The target is the ascorbate-specific PTS system EIIA component from the Terrabacteria group.

Target sequence: MIDGFNLTKELICFEKGFENWEDAIKASSKGLLEQGFIKESYVDSMIDSVKEYGPYIVIAPNIAMPHARPEAGSNKVGFSVMLCEEAVGFSKAPEHQARLFVTLSCVNADTHLMMLQALVGILGDDDKFQKILNSTTKEEILEIFE

Starting minibinder sequence: RRARRARERRRLVGRFTIDIEADGGEVTIRASAVRGPSPEARRAALMLENLIRLVLIDAEQMGITSARIDFVIR

A model of the two together, with the target as the first chain:
Amino acid sequence: MIDGFNLTKELICFEKGFENWEDAIKASSKGLLEQGFIKESYVDSMIDSVKEYGPYIVIAPNIAMPHARPEAGSNKVGFSVMLCEEAVGFSKAPEHQARLFVTLSCVNADTHLMMLQALVGILGDDDKFQKILNSTTKEEILEIFE
Amino acid sequence: RRARRARERRRLVGRFTIDIEADGGEVTIRASAVRGPSPEARRAALMLENLIRLVLIDAEQMGITSARIDFVIR
Repeated sequence: MIDGFNLTKELICFEKGFENWEDAIKASSKGLLEQGFIKESYVDSMIDSVKEYGPYIVIAPNIAMPHARPEAGSNKVGFSVMLCEEAVGFSKAPEHQARLFVTLSCVNADTHLMMLQALVGILGDDDKFQKILNSTTKEEILEIFE
Repeated sequence: RRARRARERRRLVGRFTIDIEADGGEVTIRASAVRGPSPEARRAALMLENLIRLVLIDAEQMGITSARIDFVIR
């Protein structure tokens, strides 16, 4: 829980997979858009950052953490969780494939760094990470991120 | 009591910690990792490396021009 944010079912989705990473980022952003956390310009900025810097948002095999600068269109602190059945490729390299997308919305640099640190505590826990990858219900995801 | 805390530490061999702070135009990354050949230790090391790179890219985008990395290996 960061800055009063609690993950909700509206910010969790399960997808089969995507032919390209741009569509995956858009899909992972849908709940954040609908719930008012980000503007469309923020989604565009996330995609532009991957094009500029390469797939730096793939922090480990199977995990991507899309994000952009708050000024690009973030309104509220939060994140979404999308789990794909099939890995989405950010490049031809096998280490740039992701099934889990945790898309971040932060309103300033301090909150952004705090959110990264908190999420890494969950995603870096091997048992929790495997439970996430094996989840089939939103309730399972909520329990892990509580 | 002893068993619970000890199991958590042993079960988490290969886990890393990372603490990130921005202050006065500088980002500080304080990290620790357990060295080892296990798959868990290797995953933790890879993830830590990627996170440091990600934070430095984020810092550059935010206009932060200085970075300090304090690293402890156990």

All structures and binding outcomes here are computed predictions, untested by experiment.

## Candidate 1

Problem: How does the binder's Leu54Phe variant stack up against the starting design on binding?

Solution: It is predicted to fall behind, so the starting design remains the incumbent, the best so far. Leu54, on the binder's helix, rests against target Tyr56 and His67. With phenylalanine, the binder cannot be placed reliably, suggesting that the larger, rigid ring fits poorly.

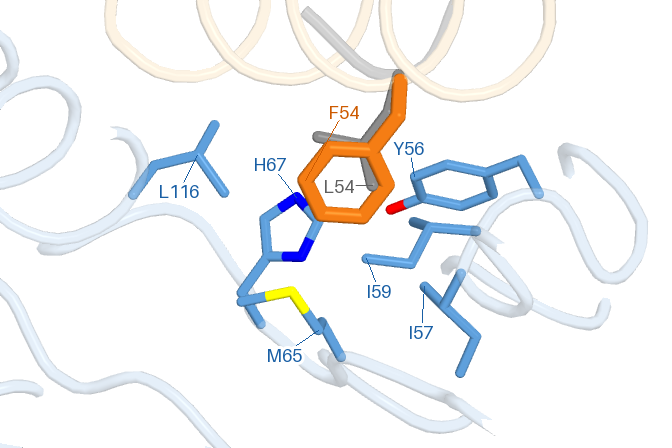
Leu54Phe, with the old side chain gray, the new one orange, and target residues including Tyr56 and His67 blue. Each close-up shows one of several predicted models, with close polar atoms joined by dashes; the description keeps to bonds found in a majority of the models.

## Candidate 2

Problem: What is the expected outcome of Asn50Phe, Leu54Trp and Glu60Ile relative to the incumbent?

Solution: Binding is predicted to be greatly impaired. In the incumbent's helix, Asn50 hydrogen-bonds to the backbone of target Ile59, while Glu60 only grazes target Tyr53. Phenylalanine cannot make that bond, and tryptophan may crowd the Leu54 site. No dependable complex emerges to separate these effects.

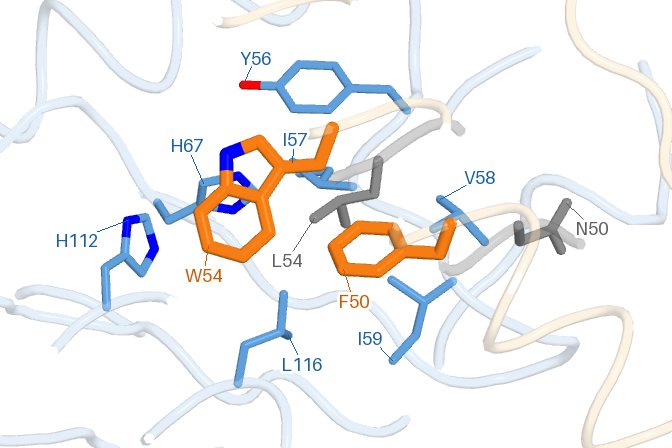
Leu54Trp and Asn50Phe beside target Tyr56, Ile59 and His67.

## Candidate 3

Problem: If you try Leu46Val, Leu51Tyr and Leu54Tyr, what would you anticipate for binding?

Solution: A steep predicted decline, with no trustworthy bound arrangement. On the incumbent's helix, Leu46 brushes target Ile59, and Leu51 lies against target Ile59 and Val120. Tyrosine's bulk and hydroxyl may suit that nonpolar patch poorly, and binder position 54 again receives an aromatic ring.

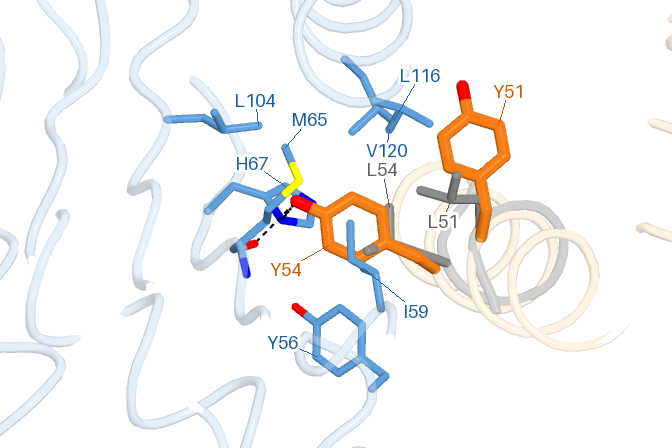
Leu54Tyr and Leu51Tyr with target Tyr56, Ile59, His67 and Val120.

## Candidate 4

Problem: How does a candidate with Leu12Asn, Ala22Arg and Arg43Met compare with the incumbent?

Solution: It trails in predicted binding. Helix residue Arg43 forms a salt bridge with target Asp126 and a hydrogen bond to the target's Leu123 backbone. Methionine loses both, lying against target Pro61 and Phe129. That loss may outweigh gains on the binder's second strand, including a salt bridge from Arg22 to target Asp110. Binder position 12 makes no lasting contact either way.

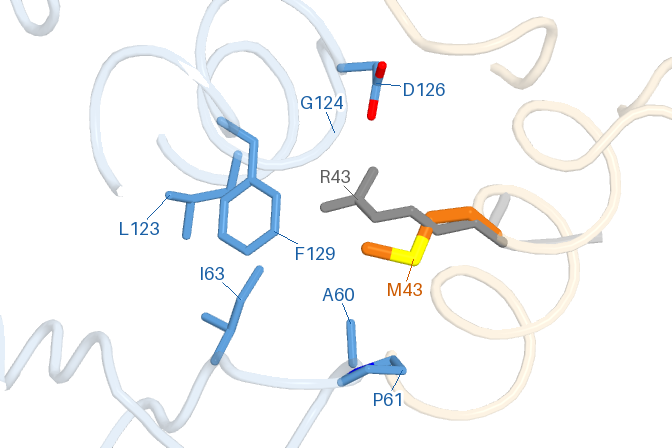
Arg43Met among target Pro61, Leu123, Asp126 and Phe129.

## Candidate 5

Problem: What binding outcome is expected from Phe16Gln, Met47Ile and Asp58Ser?

Solution: Binding is predicted to be impaired. On the binder's second strand, Gln16 gives up phenylalanine's contact with target Val120. On the helix, Ile47 keeps target Ala60 but misses Leu123 and Gly124, while Ser58 hydrogen-bonds to target His67 but no longer to His112. Each replacement thins the interface locally, so any could contribute.

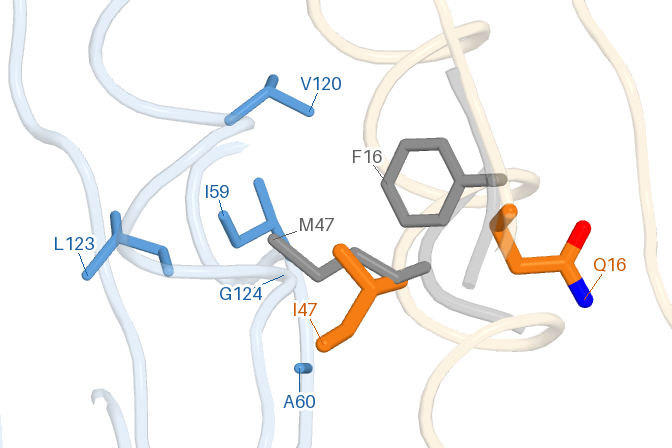
Met47Ile and Phe16Gln near target Ala60, Val120, Leu123 and Gly124.

## Candidate 6

Problem: If you try Gln61Phe alone, what happens to binding?

Solution: A decline is predicted. Both side chains reach from the helix to target Tyr53 and Arg69, but only glutamine hydrogen-bonds to target Ser49. The polar amide apparently supplies something that packing alone cannot.

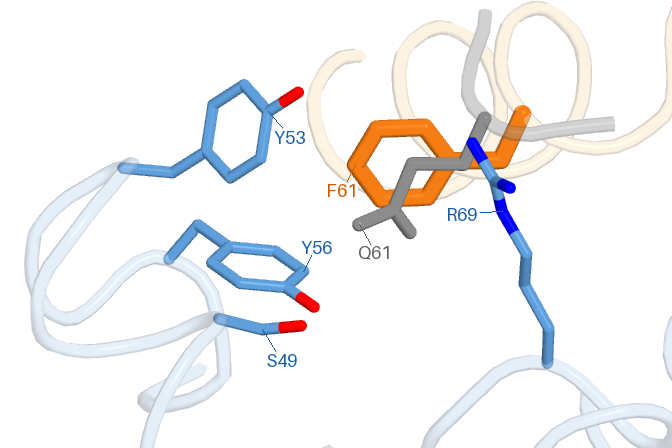
Gln61Phe beside target Ser49, Tyr53 and Arg69.

## Candidate 7

Problem: How does Met47Arg stack up against the incumbent?

Solution: Its predicted binding is far behind. Helix residue Met47 nestles against target Ala60, Leu123 and Gly124, whereas the arginine variant finds no convincing placement. Burying a charge on this largely nonpolar patch is a plausible cause.

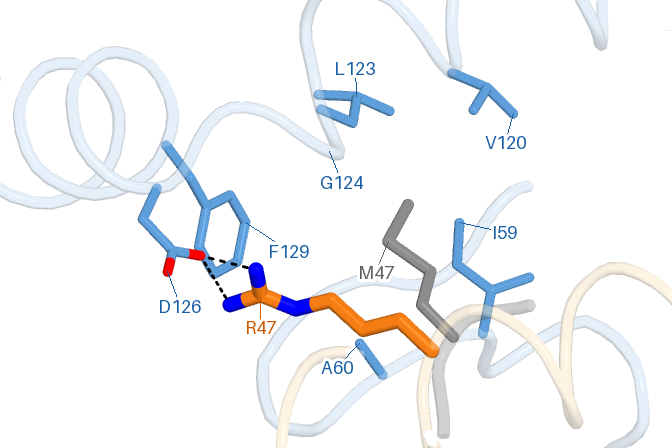
Met47Arg with target Ala60, Leu123 and Gly124.

## Candidate 8

Problem: What is the expected effect of Gly24Asp, Asp58Ala and Met62Leu?

Solution: Modelled binding is impaired. On the helix, alanine cannot reproduce Asp58's hydrogen bonds to target His67 and His112. Leu62 extends methionine's contact with target Ala109 to Arg69, Pro70 and His112, but this seemingly fails to compensate. Binder loop position 24 stays out of the interface.

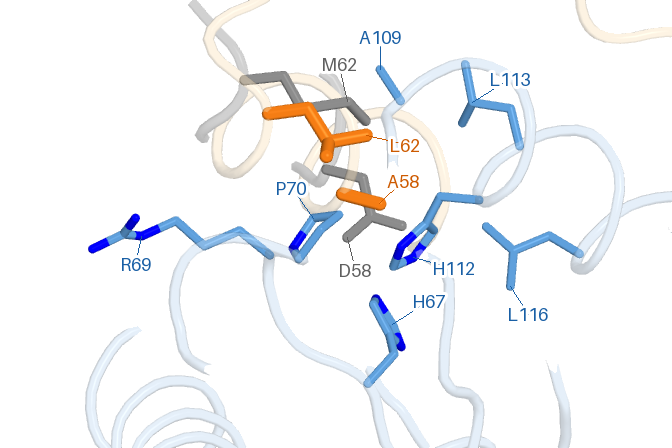
Met62Leu and Asp58Ala near target His67, Arg69, Pro70, Ala109 and His112.

## Candidate 9

Problem: If you try Val13Asn in a binder loop, what would you anticipate?

Solution: A predicted improvement, and this candidate becomes the incumbent. Neither side chain holds a steady contact with the target, so local contacts do not explain the gain. The binder shifts: its Met62 reaches target Pro70 and its Ile64 meets target Ala109 and Leu113, while its Phe16 leaves target Val120 and its Ile20 leaves target Leu113 and Gln117.

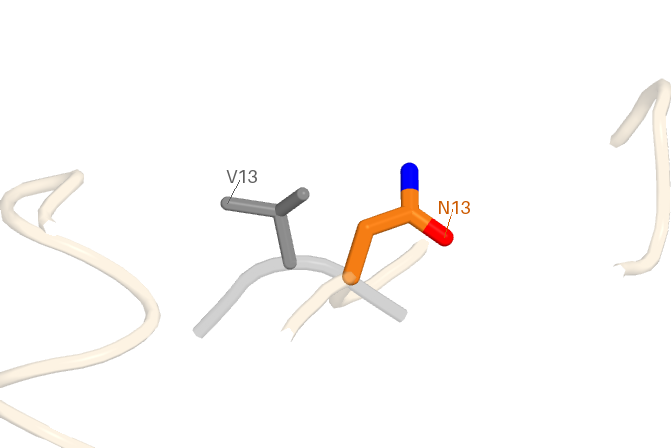
Val13Asn, with the old binder overlaid on the new pose and no target residue close enough to draw.

## Candidate 10

Problem: How does Glu60Arg compare with the incumbent, which now carries Asn13?

Solution: It falls behind in predicted binding. Helix residue Glu60 only skims target Tyr53, and arginine finds no steady partner. The binder shifts again, regaining its Phe16 and Ile20 contacts but losing those just acquired by Met62 and Ile64. This repositioning may matter more than the local change.

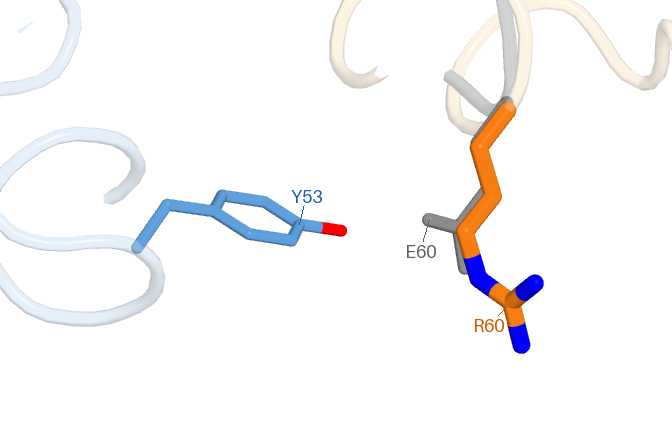
Glu60Arg beside target Tyr53.

## Candidate 11

Problem: What outcome is expected from Asn50Arg, Met62Tyr and Phe71Pro?

Solution: Binding is predicted to suffer. In the incumbent, Phe71 on the fourth strand covers target Leu116, Gln117 and Val120. Proline loses these contacts and may also distort the strand. On the helix, Arg50 hydrogen-bonds to the target backbone at Glu95 instead of Ile59, and Tyr62 keeps methionine's partners. Proline is a reasonable suspect, though it is not tested alone.

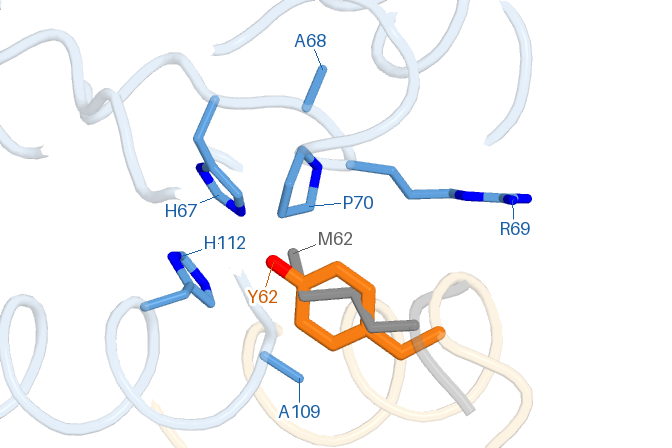
Met62Tyr among target Arg69, Pro70, Ala109 and His112.

## Candidate 12

Problem: If you try Leu46Tyr, Leu51Val and Ile57Arg along the helix, how should binding respond?

Solution: The prediction is a decline. Tyr46 adds target Ala60 to leucine's contact with Pro61, Val51 retains target Ile59 and Val120, and Arg57 retains target Tyr53 and Tyr56. However, the binder moves, and its Gln61 loses target Ser49, Tyr53 and Arg69. The cost may therefore arise away from the replacements.

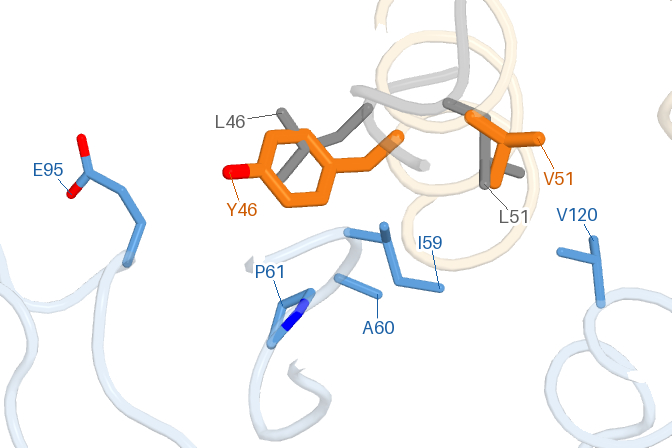
Leu51Val and Leu46Tyr with target Ile59, Ala60, Pro61 and Val120.

## Candidate 13

Problem: Where does a candidate with Met62His, Ala67Thr and Phe71Tyr stand against the incumbent?

Solution: Far behind in predicted binding. On the helix, His62 keeps target Pro70 and Ala109 but loses Arg69 and His112. On the fourth strand, Thr67 loses a glancing contact with target Leu113, and Tyr71 leaves target Leu116, Gln117 and Val120 as the binder shifts. All three replacements add polarity, which may disfavor packing here.

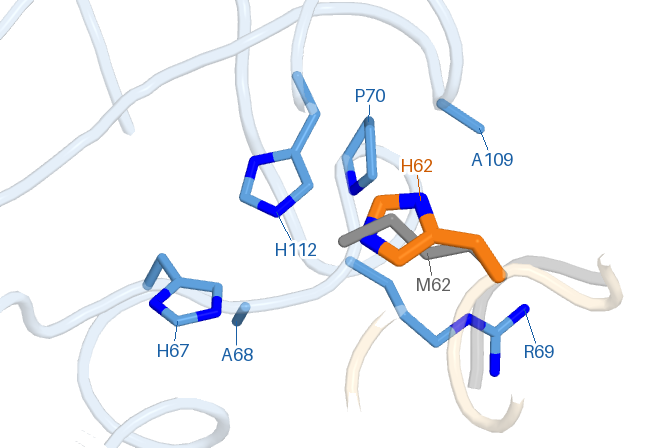
Met62His near target Arg69, Pro70, Ala109 and His112.

## Candidate 14

Problem: What is the expected result of Leu51Phe, Gln61Met and Phe71Ile?

Solution: Computed binding is greatly impaired. Binder Phe51 trades target Ile59 for Leu116 while keeping Val120. Met61 cannot preserve glutamine's hydrogen bond to target Ser49, and the smaller Ile71 merely grazes target Val120. Binder Arg74 also loses backbone hydrogen bonds to target Gly124 and Asp126. The damage may be cumulative.

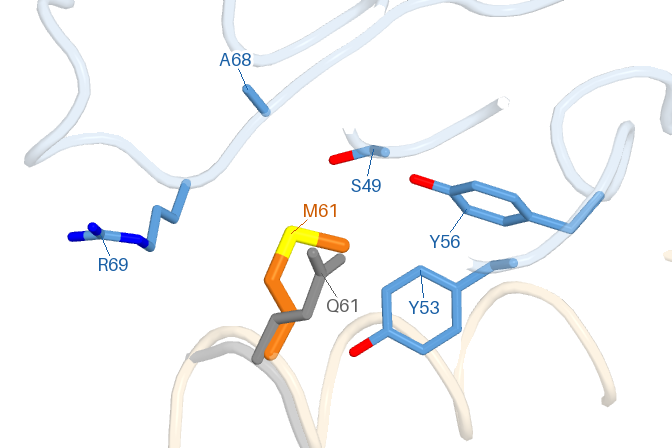
Gln61Met beside target Ser49, Tyr53, Tyr56 and Arg69.

## Candidate 15

Problem: If you try Glu8Ala, Arg10Leu and Leu46Ile, what would you anticipate?

Solution: A large predicted improvement, and all three replacements join Asn13 in the new incumbent. On the old first strand, Glu8 has no steady partner and Arg10 forms a salt bridge with target Asp127. Now the binder shifts, placing Ala8 on target Leu113 and Leu10 on target Leu116 and Gln117. On the helix, Ile46 keeps leucine's contact with target Pro61.

Exchanging charged side chains for nonpolar ones plausibly lets the strand settle on this largely hydrophobic target helix, although no replacement can be credited individually.

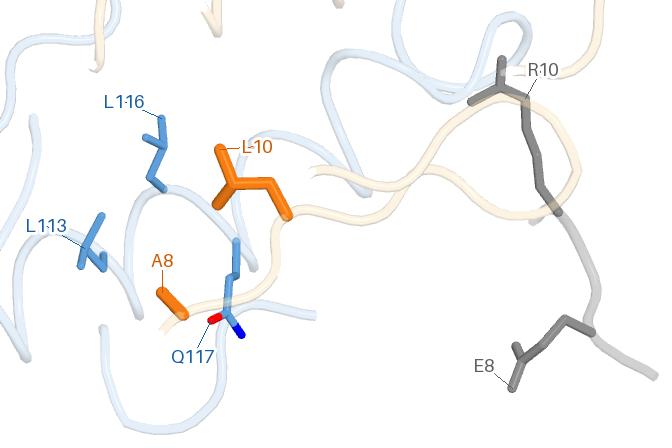
Arg10Leu and Glu8Ala by target Leu113, Leu116 and Gln117, with the old binder overlaid on the new pose.

## Candidate 16

Problem: How do Leu10Arg, Asn13Val and Gly24Asp together stack up against this incumbent?

Solution: They fall far behind in modelled binding. Arg10 loses leucine's hold on target Leu116 and Gln117, and binder Ala8 leaves target Leu113 as the pose changes. Val13 gains target Gly121, Gly124 and Asp125, while binder Asp24 finds no partner. The result fits a role for Leu10, but Asn13 is reversed at the same time.

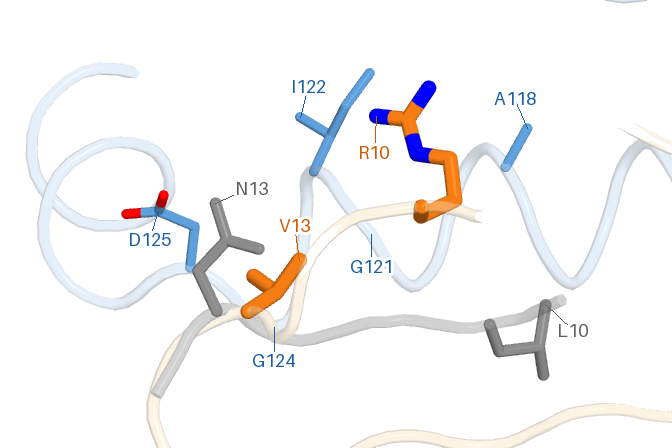
Leu10Arg and Asn13Val with target Gly121, Gly124 and Asp125, the old binder overlaid on the new pose.

## Candidate 17

Problem: What is expected from Glu60Arg in the present incumbent?

Solution: Predicted binding is comparable, and the incumbent stays. Either side chain leans from the helix onto target Tyr53, so charge seems unimportant in this arrangement. The same replacement is unfavorable in candidate 10, where the binder shifts, suggesting that its effect depends on the surrounding design.

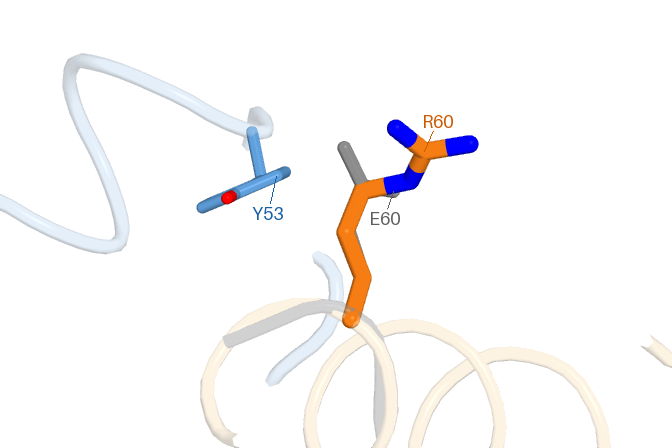
Glu60Arg next to target Tyr53.

## Candidate 18

Problem: If you try Val34Glu on the binder's third strand, what follows for binding?

Solution: A large predicted decline. Neither residue steadily touches the target, yet the binder moves, and its Ala8 and Leu10 lose target Leu113, Leu116 and Gln117. Valine favors strands, so glutamate may unsettle the sheet that positions those binder residues.

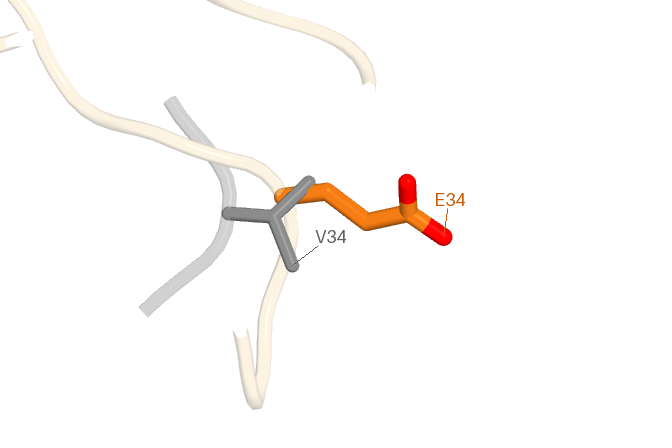
Val34Glu, with the old binder overlaid on the new pose and no target residue near enough to show.

## Candidate 19

Problem: How does Glu49Arg compare with the incumbent?

Solution: It is roughly level in predicted binding and is not kept. This helix position has no persistent target contact before or after, which may explain why reversing its charge matters little.

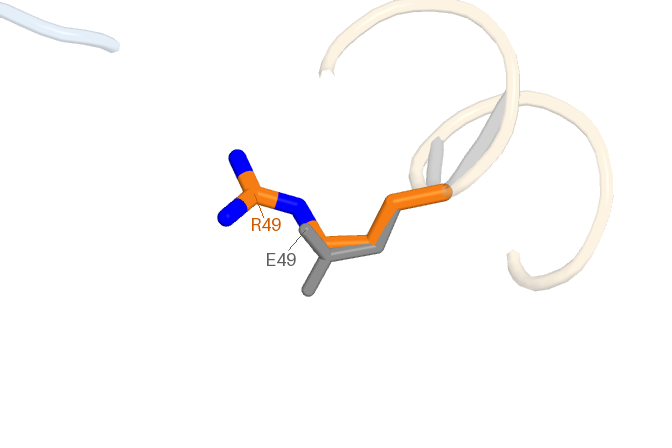
Glu49Arg, with no target residue close enough to draw.

## The resulting design

The best design overall is candidate 15, carrying Glu8Ala, Arg10Leu, Val13Asn and Leu46Ile. It is predicted to bind far better than the start, with a confidently modelled interface.

Final sequence: RRARRARARLRLNGRFTIDIEADGGEVTIRASAVRGPSPEARRAAIMLENLIRLVLIDAEQMGITSARIDFVIR

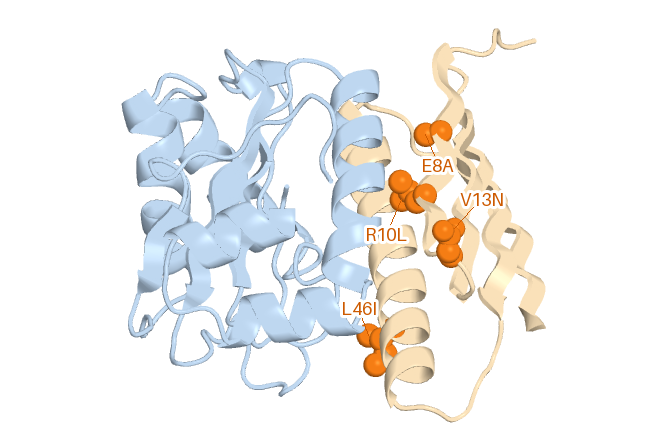
The final complex, with the target pale blue, the binder pale orange and side chains that differ from the start as orange spheres.

## What the target wants

The predictions favor a binder helix with aliphatic side chains at its center: Met47 on target Ala60, Leu123 and Gly124, Leu51 on target Ile59 and Val120, and Leu54 on target Tyr56 and His67. Polar residues complete that face, with Arg43 pairing with target Asp126, Asn50 with the target's Ile59 backbone, Asp58 with target His67 and His112, and Gln61 with target Ser49. Among these binder positions, only 47 and 61, along with 54, are tested individually.

Beside the helix, the predictions favor a first strand with nonpolar Ala8 and Leu10 facing target Leu113, Leu116 and Gln117. They also favor binder Asn13 and Val34, although neither makes steady contact. Binder positions 49 and 60 tolerate arginine in the final design.

The changes they discourage in the binder are aromatic rings at 54, arginine at 47, glutamate at 34, and sacrificing the helix's hydrogen bonds for nonpolar packing.